# Side-chain changes in a minibinder against a Hymenobacter Rieske domain-containing protein

An exposed β-strand poses two chemical problems for a binder: its backbone needs hydrogen-bond partners, and the side chains around it need a complementary surface. On the target, a Rieske domain-containing protein from Hymenobacter, such a strand lay among tyrosines, valines and a histidine, near a short helix. All structures and binding outcomes described here were computed, not measured.

Target sequence: MRLAFLLVLLSVVRFGFGQSTLKEMLRQDFASSREKPYSLHPYWYAVDTVNIGTRDTVIFHNKPAYYLGVKSTCQWLNWSFTSSRTINQSSYFSCVGHGYSVSAVNGSGAYSFKLKEAAGQTYLKLINHKFQVSWFAVFRSLEYDSRNVAYPVITLVRLKHKPV

Starting binder, 83 residues: GIEVILNQLEIIPDDDGKPILVIDLIVIRPSGEEIRVILEPYPADDVDISDVDVEVIELDDGSLIVFLQVGNLIYKIFLPPPN

Predicted structure:
């Protein structure tokens, strides 16, 4: 059962999403990390996905890979929100030795995005480097890492049509 | 040929004040494609960051293996073939 399902059932719960939008959460992340090098910025990890374009549901965890107690392949997608309008998508590798992220600086890893709020629901418009548009419903939740510390999780559910 | 640019190579304190090695590099393929590689931060007591060497091996399918030496540390970075 996905947390998005539970959010419908817990409509009076205000923790984490009733007081702030995804846009405000990302702005706080940018403010907290802007004096840090890129390797220390918070990343959003999609541990079960190697290609966002083929998935109807993608789950991003806002925690460095070494705090996640989840067994997975040795390759994941990362998102880094590099501005209020841009996302850098990278591949994370930990198959041999130290982990590292790889992205095409001037190509397929660059996305534009826009958030839309309507009727209490957050939507994300994603535009790839070929100007193809995808829309997602965005659901936020909290999960706990191996140290029992809460961290944000964002679930993107692909829409077949532009939201009204 | 293939070019490697070290954008960042330094030891800085983490949130707990412990030294970590941070490395950010760009690999430029002969096509002009630029690939950013960010290494996961590594605990770095007594690492000599002035002792640096880089070697790149191009495989038949266009994939790359980048060997980065920083003091006594050796990193092996695999870059898949271009799209």
């Amino acid at each position: 059962m996905r947390l998005a399902f539970l959010l419908v059932l817990l409509s009076v719960v205000r923790f984490g999403f009733g007081q702030s939008t995804l846009k405000e959460m990302l702005r706080q992340d940018f403010a907290s990390s802007r004096e840090k090098p890129y390797s220390l910025h918070p990343y959003w990890y999609a541990v079960d996905t190697v290609n966002i374009g083929t998935r109807d549901t993608v789950i991003f965890h806002n925690k460095p890979a070494y705090y996640l107690g989840v067994k997975s392949t040795c390759q994941w997608l990362n998102w880094s929100f590099t501005s209020s309008r841009t996302i850098n998508q990278s591949s994370y590798f930990s198959c041999v030795g130290h982990g590292y992220s790889v992205s095409a600086v001037n190509g397929s890893g660059a996305y534009s995005f826009k958030l839309k709020e309507a009727a209490g629901q957050t939507y994300l418009k994603l535009i790839n480097h070929k100007f193809q548009v995808s829309w997602f419903a965005v659901f936020r939740s909290l999960e706990y890492d191996s140290r029992n510390v809460a961290y944000p999780v964002i679930t993107l559910v692909r829409l077949k049509h532009k939201p009204v | 040929g293939i070019e490697v640019i070290l954008n960042q190579l330094e030891i800085i304190p983490d949130d707990d004040g412990k030294p970590i090695l941070v490395i950010d590099l760009i690999v430029i393929r002969p096509s002009g494609e630029e690939i950013r590689v960010i290494l996961e931060p590594y605990p770095a007591d007594d690492v000599d960051i002035s002792d640096v060497d880089v070697e790149v091996i191009e495989l038949d399918d266009g994939s790359l293996i980048v060997f980065l030496q920083v003091g006594n540390l050796i990193y092996k970075i695999f870059l898949p073939p271009p799209n």

In the starting model, binder strand 3 and the following loop paired with the target backbone, with E34, R36, I38 and E40 bonding to target V105, S103, S101 and G99, respectively. Binder strand 6 lay against target H98, Y100 and V102, while strands 1 and 2 covered target P37 and L40. Every change was made in the binder, on the best design so far.

(1) L79→E merited a look, because it was predicted to impair binding. In strand 6, L79 had rested against target V102. The glutamate instead hydrogen-bonded to and lay against target H98, and the binder sat differently. A carboxylate was probably a poor partner for the nonpolar valine. The change was dropped.

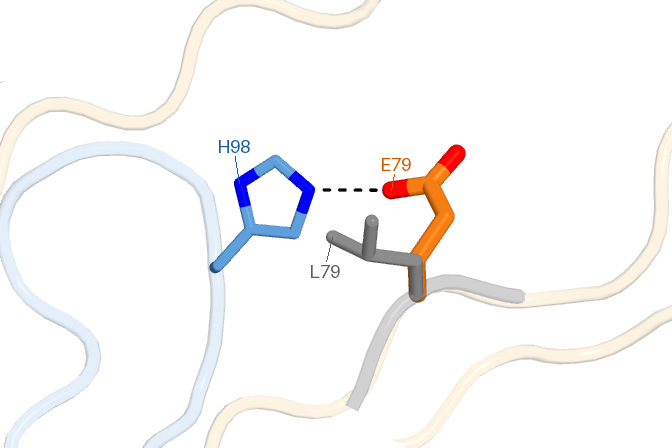
L79→E is shown with target H98, with the old side chain in gray, the new one in orange and the target in blue. Each close-up shows one of several predicted models, with close polar atoms joined by dashes; the text follows the consensus of the predictions, so the two can differ.

(2) Against the best design so far, I20→K, E34→L and L39→F were predicted to leave a far poorer binder. Originally, I20 in strand 2 had touched target L40, while E34 and L39 in strand 3 had met target V105 and Y100. The mutant could not be placed reliably, so its contacts were unknown. A charge beside target L40 may have been costly, but no change was tested alone, and none was kept.

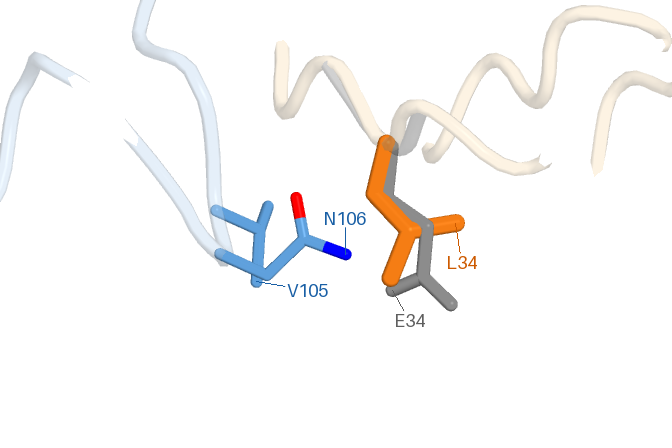
E34→L is shown with target V105 and N106.

(3) On assessment, I77→Q was a loss for predicted binding. I77 in strand 6 had lain against target Y100. Glutamine still reached that ring, but also contacted target H98 and bonded to its backbone in an altered pose. The new hydrogen bond apparently did not make up for losing a nonpolar partner for the tyrosine. I77 was retained.

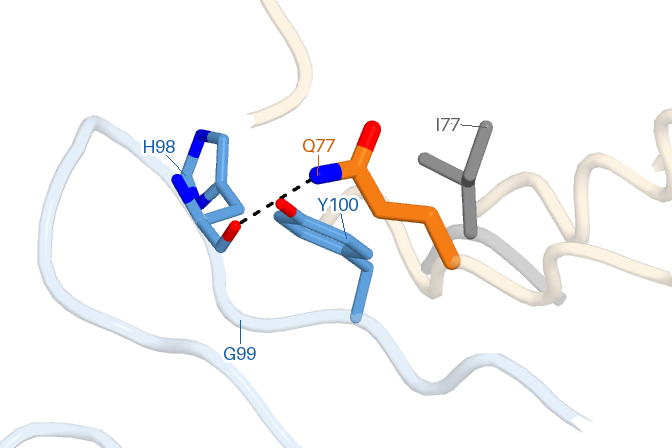
I77→Q is shown with target H98, G99 and Y100.

(4) The mutant with L39→I and I77→K was expected to bind far less avidly than the best design so far. Both original residues had contacted target Y100, from strands 3 and 6, and no dependable complex emerged without them. As in mutant 3, a polar side chain at binder position 77 may have been unsuitable, although L39→I could also have contributed. Both were discarded.

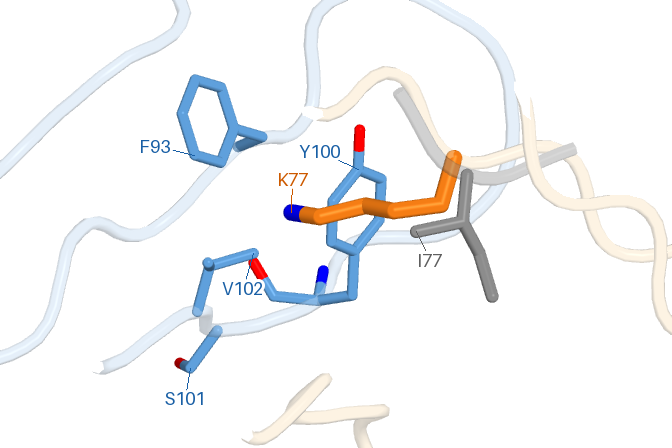
I77→K is shown with target F93, Y100, S101 and V102.

(5) P80→Y versus the best design so far gave a large predicted advantage to the existing design. The loop proline had only grazed target F93, yet the mutant had no well-defined placement. So slight a contact did not explain the result; the loop may have needed proline's rigidity or lacked room for tyrosine. P80 stayed.

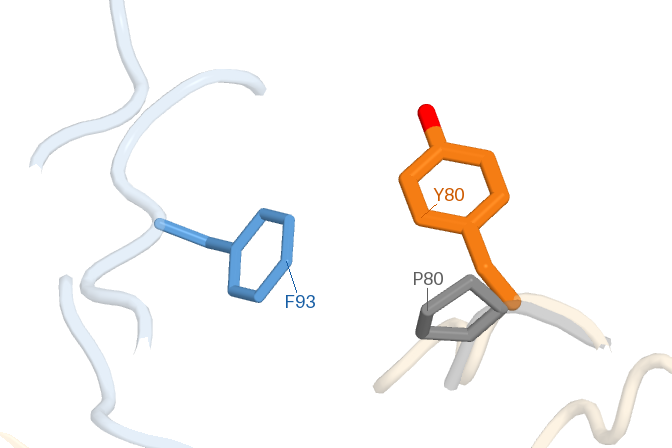
P80→Y is shown with target F93.

(6) Y75→I with K76→R merited a look, because predicted binding hardly moved. In strand 6, Y75 had leaned on target H98, whereas isoleucine made no lasting contact. Arginine, like the lysine before it, only brushed target Y100. The tyrosine's contact therefore seemed dispensable in this combination. Neither change was adopted.

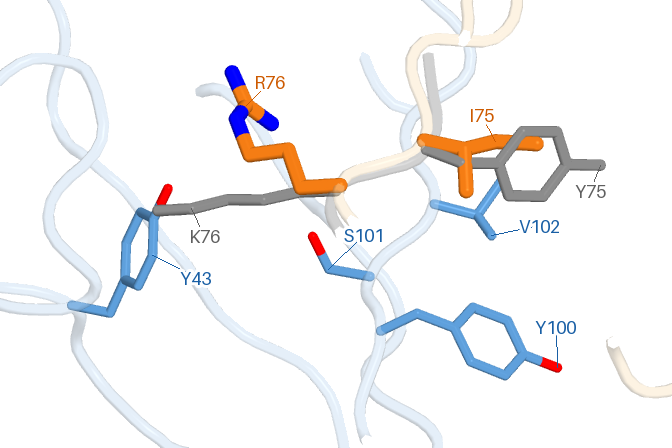
Y75→I and K76→R are shown with target Y43, Y100, S101 and V102.

(7) Against the best design so far, I12→F and E40→Q were predicted to leave binding about the same. In strand 1, F12 kept the contacts with target P37 and L40 and added target K36, while binder V22 also reached target P37. In the loop, Q40 preserved the hydrogen bonds to target Y92 and G99, added one to target Y66, and shifted its packing from Y92 to Y66. A neutral amide thus seemed able to stand in for the acid. The starting design was retained.

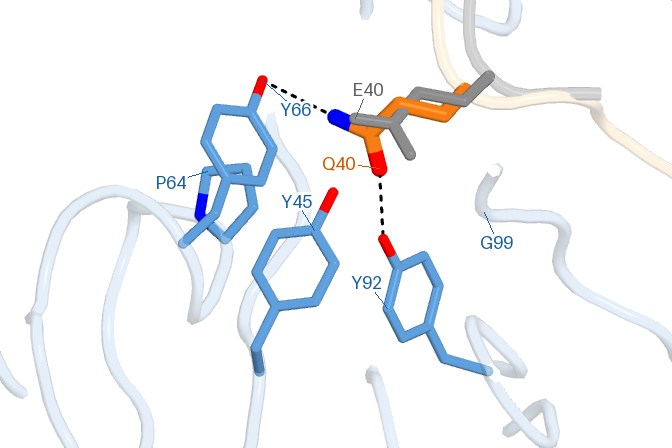
E40→Q is shown with target Y66, Y92 and G99.

(8) On assessment, I35→H, E40→W and L79→F were a loss for predicted binding. In a different pose, H35 in strand 3 lost the isoleucine's faint contacts, and F79 met target H98 instead of V102. W40 gave up the bonds to target Y92 and G99, lying against target V96 and bonding through its backbone to target Y100. The bulky indole may have disrupted a polar anchor, but its effect was not isolated. All three were dropped.

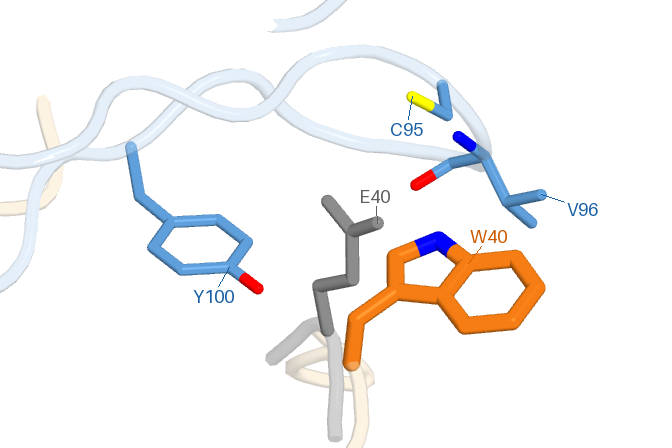
E40→W is shown with target C95, V96 and Y100.

(9) The mutant with Q8→V, E40→T and F78→S was expected to bind far less avidly than the best design so far. Q8 in strand 1 had touched target P37, E40 had bonded to target Y92 and G99, and the backbone of F78 in strand 6 had bonded to target Y100. No trustworthy pose remained. Threonine may have missed target Y92, or serine may have left strand 6 poorly supported. None was kept.

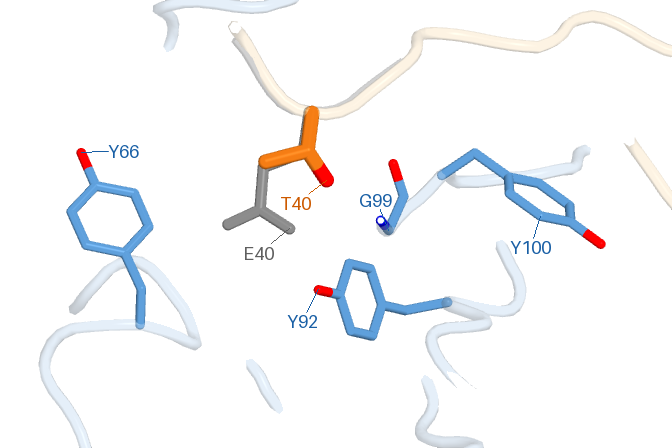
E40→T is shown with target Y66, Y92, G99 and Y100.

(10) G32→D with L79→F versus the best design so far was roughly a tie in predicted binding. In strand 3, D32 grazed target N106, where glycine had made no stable contact. F79 only skimmed target V102, which leucine had rested against. Binder E34 gained a backbone bond to target N106 and binder V37 reached target V102, but strands 1 and 2 lost contacts with target P37 and L40. These shifts may have cancelled out, and neither change was kept.

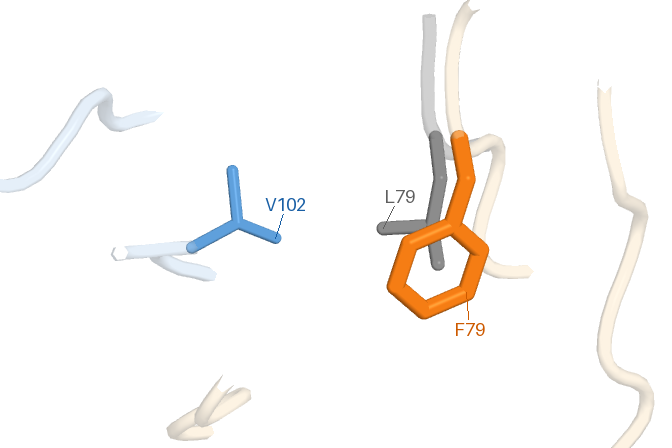
L79→F is shown with target V102.

(11) I38→E, L39→P and Y42→F merited a look, because together they were predicted to impair binding. I38 in strand 3 had touched target S39 and paired with target S101, and E38 did neither. P39 stayed against target Y100, but in the altered pose the loop residue F42 met target F93 and V102 instead of H98. Proline, which lacks an amide hydrogen, may have distorted the strand, and the added charge may also have interfered. The set was discarded.

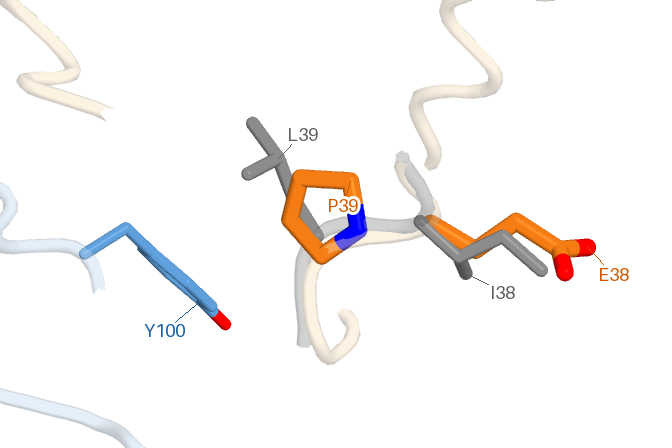
I38→E and L39→P are shown with target Y100.

(12) Against the best design so far, R36→F and E40→D were predicted to give a better binder. In strand 3, F36 kept the backbone bond to target S103 and the contact with target Y38, and additionally covered target V105. D40 maintained the bonds to target Y92 and G99, and binder V22 reached target P37. The phenyl ring plausibly suited its tyrosine and valine neighbors, while the shorter acid may have bonded with less loss of flexibility. Their contributions were not separated, and both were carried forward.

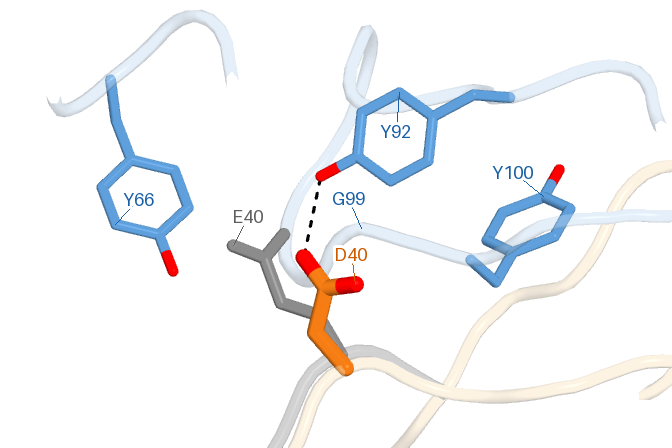
E40→D is shown with target Y66, Y92, G99 and Y100.

(13) On assessment, I23→Y with I77→G was a large loss for predicted binding. I23 in strand 2 had made no persistent target contact, whereas I77 had met target Y100. The mutant's placement was uncertain. Glycine removed a nonpolar partner for that ring, and the new tyrosine may have disturbed the binder's own fold. Mutant 12 remained the best design so far.

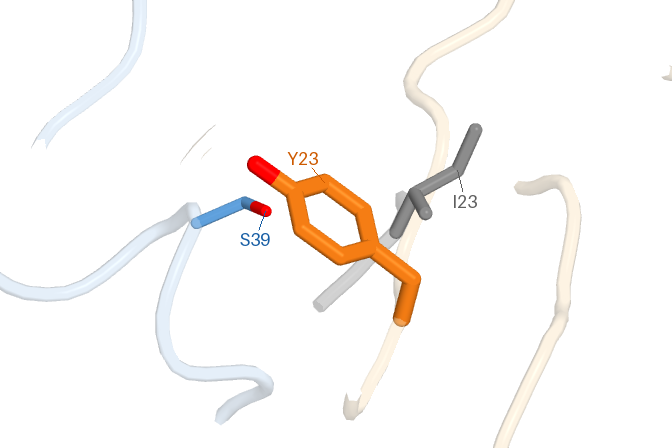
I23→Y is shown with target S39.

(14) The mutant with E34→K, N72→D and K76→P was expected to bind more avidly than the best design so far. Despite the charge reversal, K34 kept the backbone bond and packing with target V105. Binder loop position 72 had no regular target contact before or after. In strand 6, K76 had only brushed target Y100, whereas P76 lay against target H98 and bonded to it through the backbone. Proline may have held this segment in a useful shape, although no change was isolated. All three were carried forward.

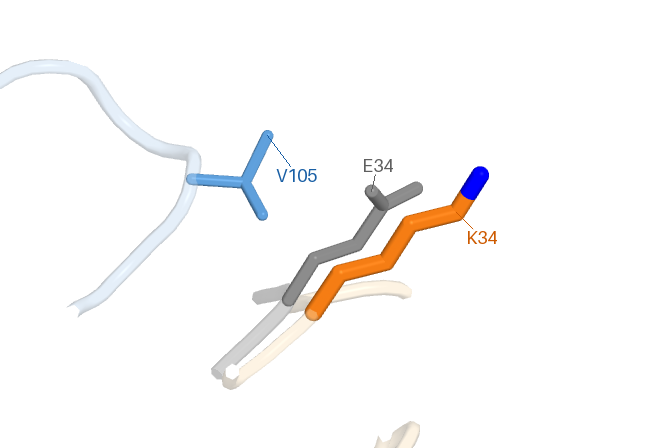
E34→K is shown with target V105.

(15) L6→I versus the best design so far was about even in predicted binding. Neither side chain at this strand 1 position engaged the target consistently. Elsewhere, binder F36 favored target Y38 and lost touch with target V105. A conservative exchange outside the interface apparently mattered little, and L6 was retained.

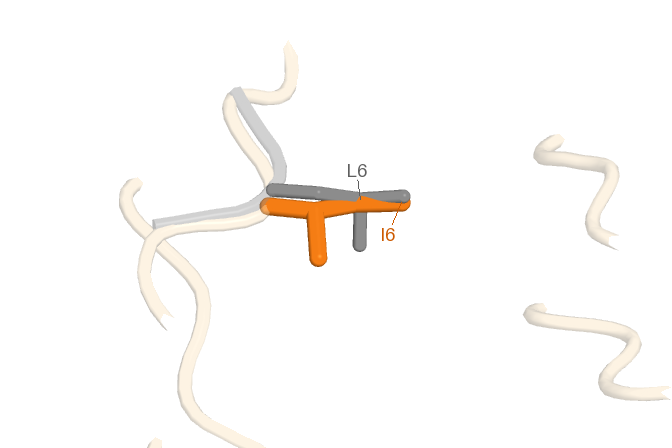
L6→I is shown, with no target residue near enough to be drawn.

(16) L79→V merited a look, because it was predicted to improve binding. Like leucine, valine sat against target V102. In strand 3, binder G32 and K34 gained backbone bonds to target N106, and binder E33 reached target A104. Binder K34 and V37 lost their packing against target V105 and Y100, respectively. The smaller, strand-favoring side chain may have let the binder settle more closely while keeping the nonpolar contact that glutamate had lost. The change was kept.

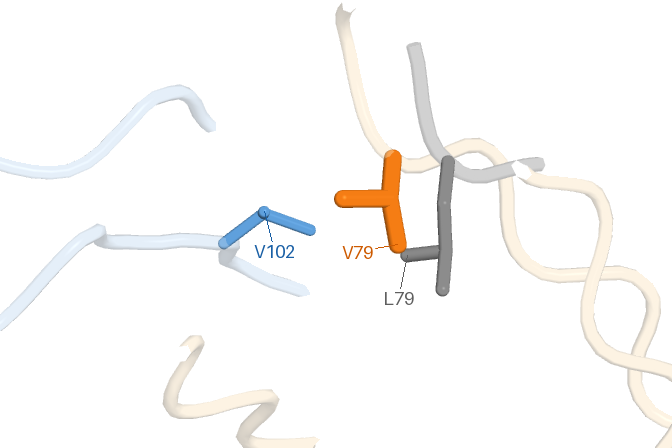
L79→V is shown with target V102.

Mutant 16 was the best design overall, carrying E34→K, R36→F, E40→D, N72→D, K76→P and L79→V. It was predicted to bind far better than the starting design, and its interface was modelled with confidence.

Final sequence: GIEVILNQLEIIPDDDGKPILVIDLIVIRPSGEKIFVILDPYPADDVDISDVDVEVIELDDGSLIVFLQVGDLIYPIFVPPPN

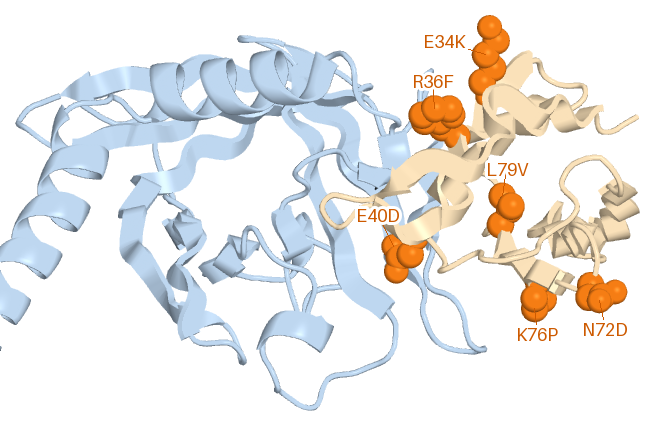
The final complex is shown with the target in pale blue, the binder in pale orange and the side chains that differ from the start as orange spheres.

The predictions favored a binder that paired its backbone with target G99, S101, S103 and V105 and surrounded that pairing with nonpolar side chains. Binder L39 and I77 covered target Y100, a compact valine at binder position 79 suited target V102, and strands 1 and 2 covered target P37 and L40. An aromatic residue at binder position 36, against target Y38 and V105, was favored jointly with a short acid at position 40, bonded to target Y92. Binder K34, D72 and P76 were favored only as a group, and the P76 contact did not persist in the final model.

The predictions most directly disfavored glutamine at binder position 77, glutamate at 79 and tyrosine in place of P80. Combined changes also argued, less certainly, against lysine or glycine at 77, tryptophan or threonine at 40, and proline within the pairing strand. Added hydrogen bonds brought no predicted benefit where the binder was displaced from its original pose.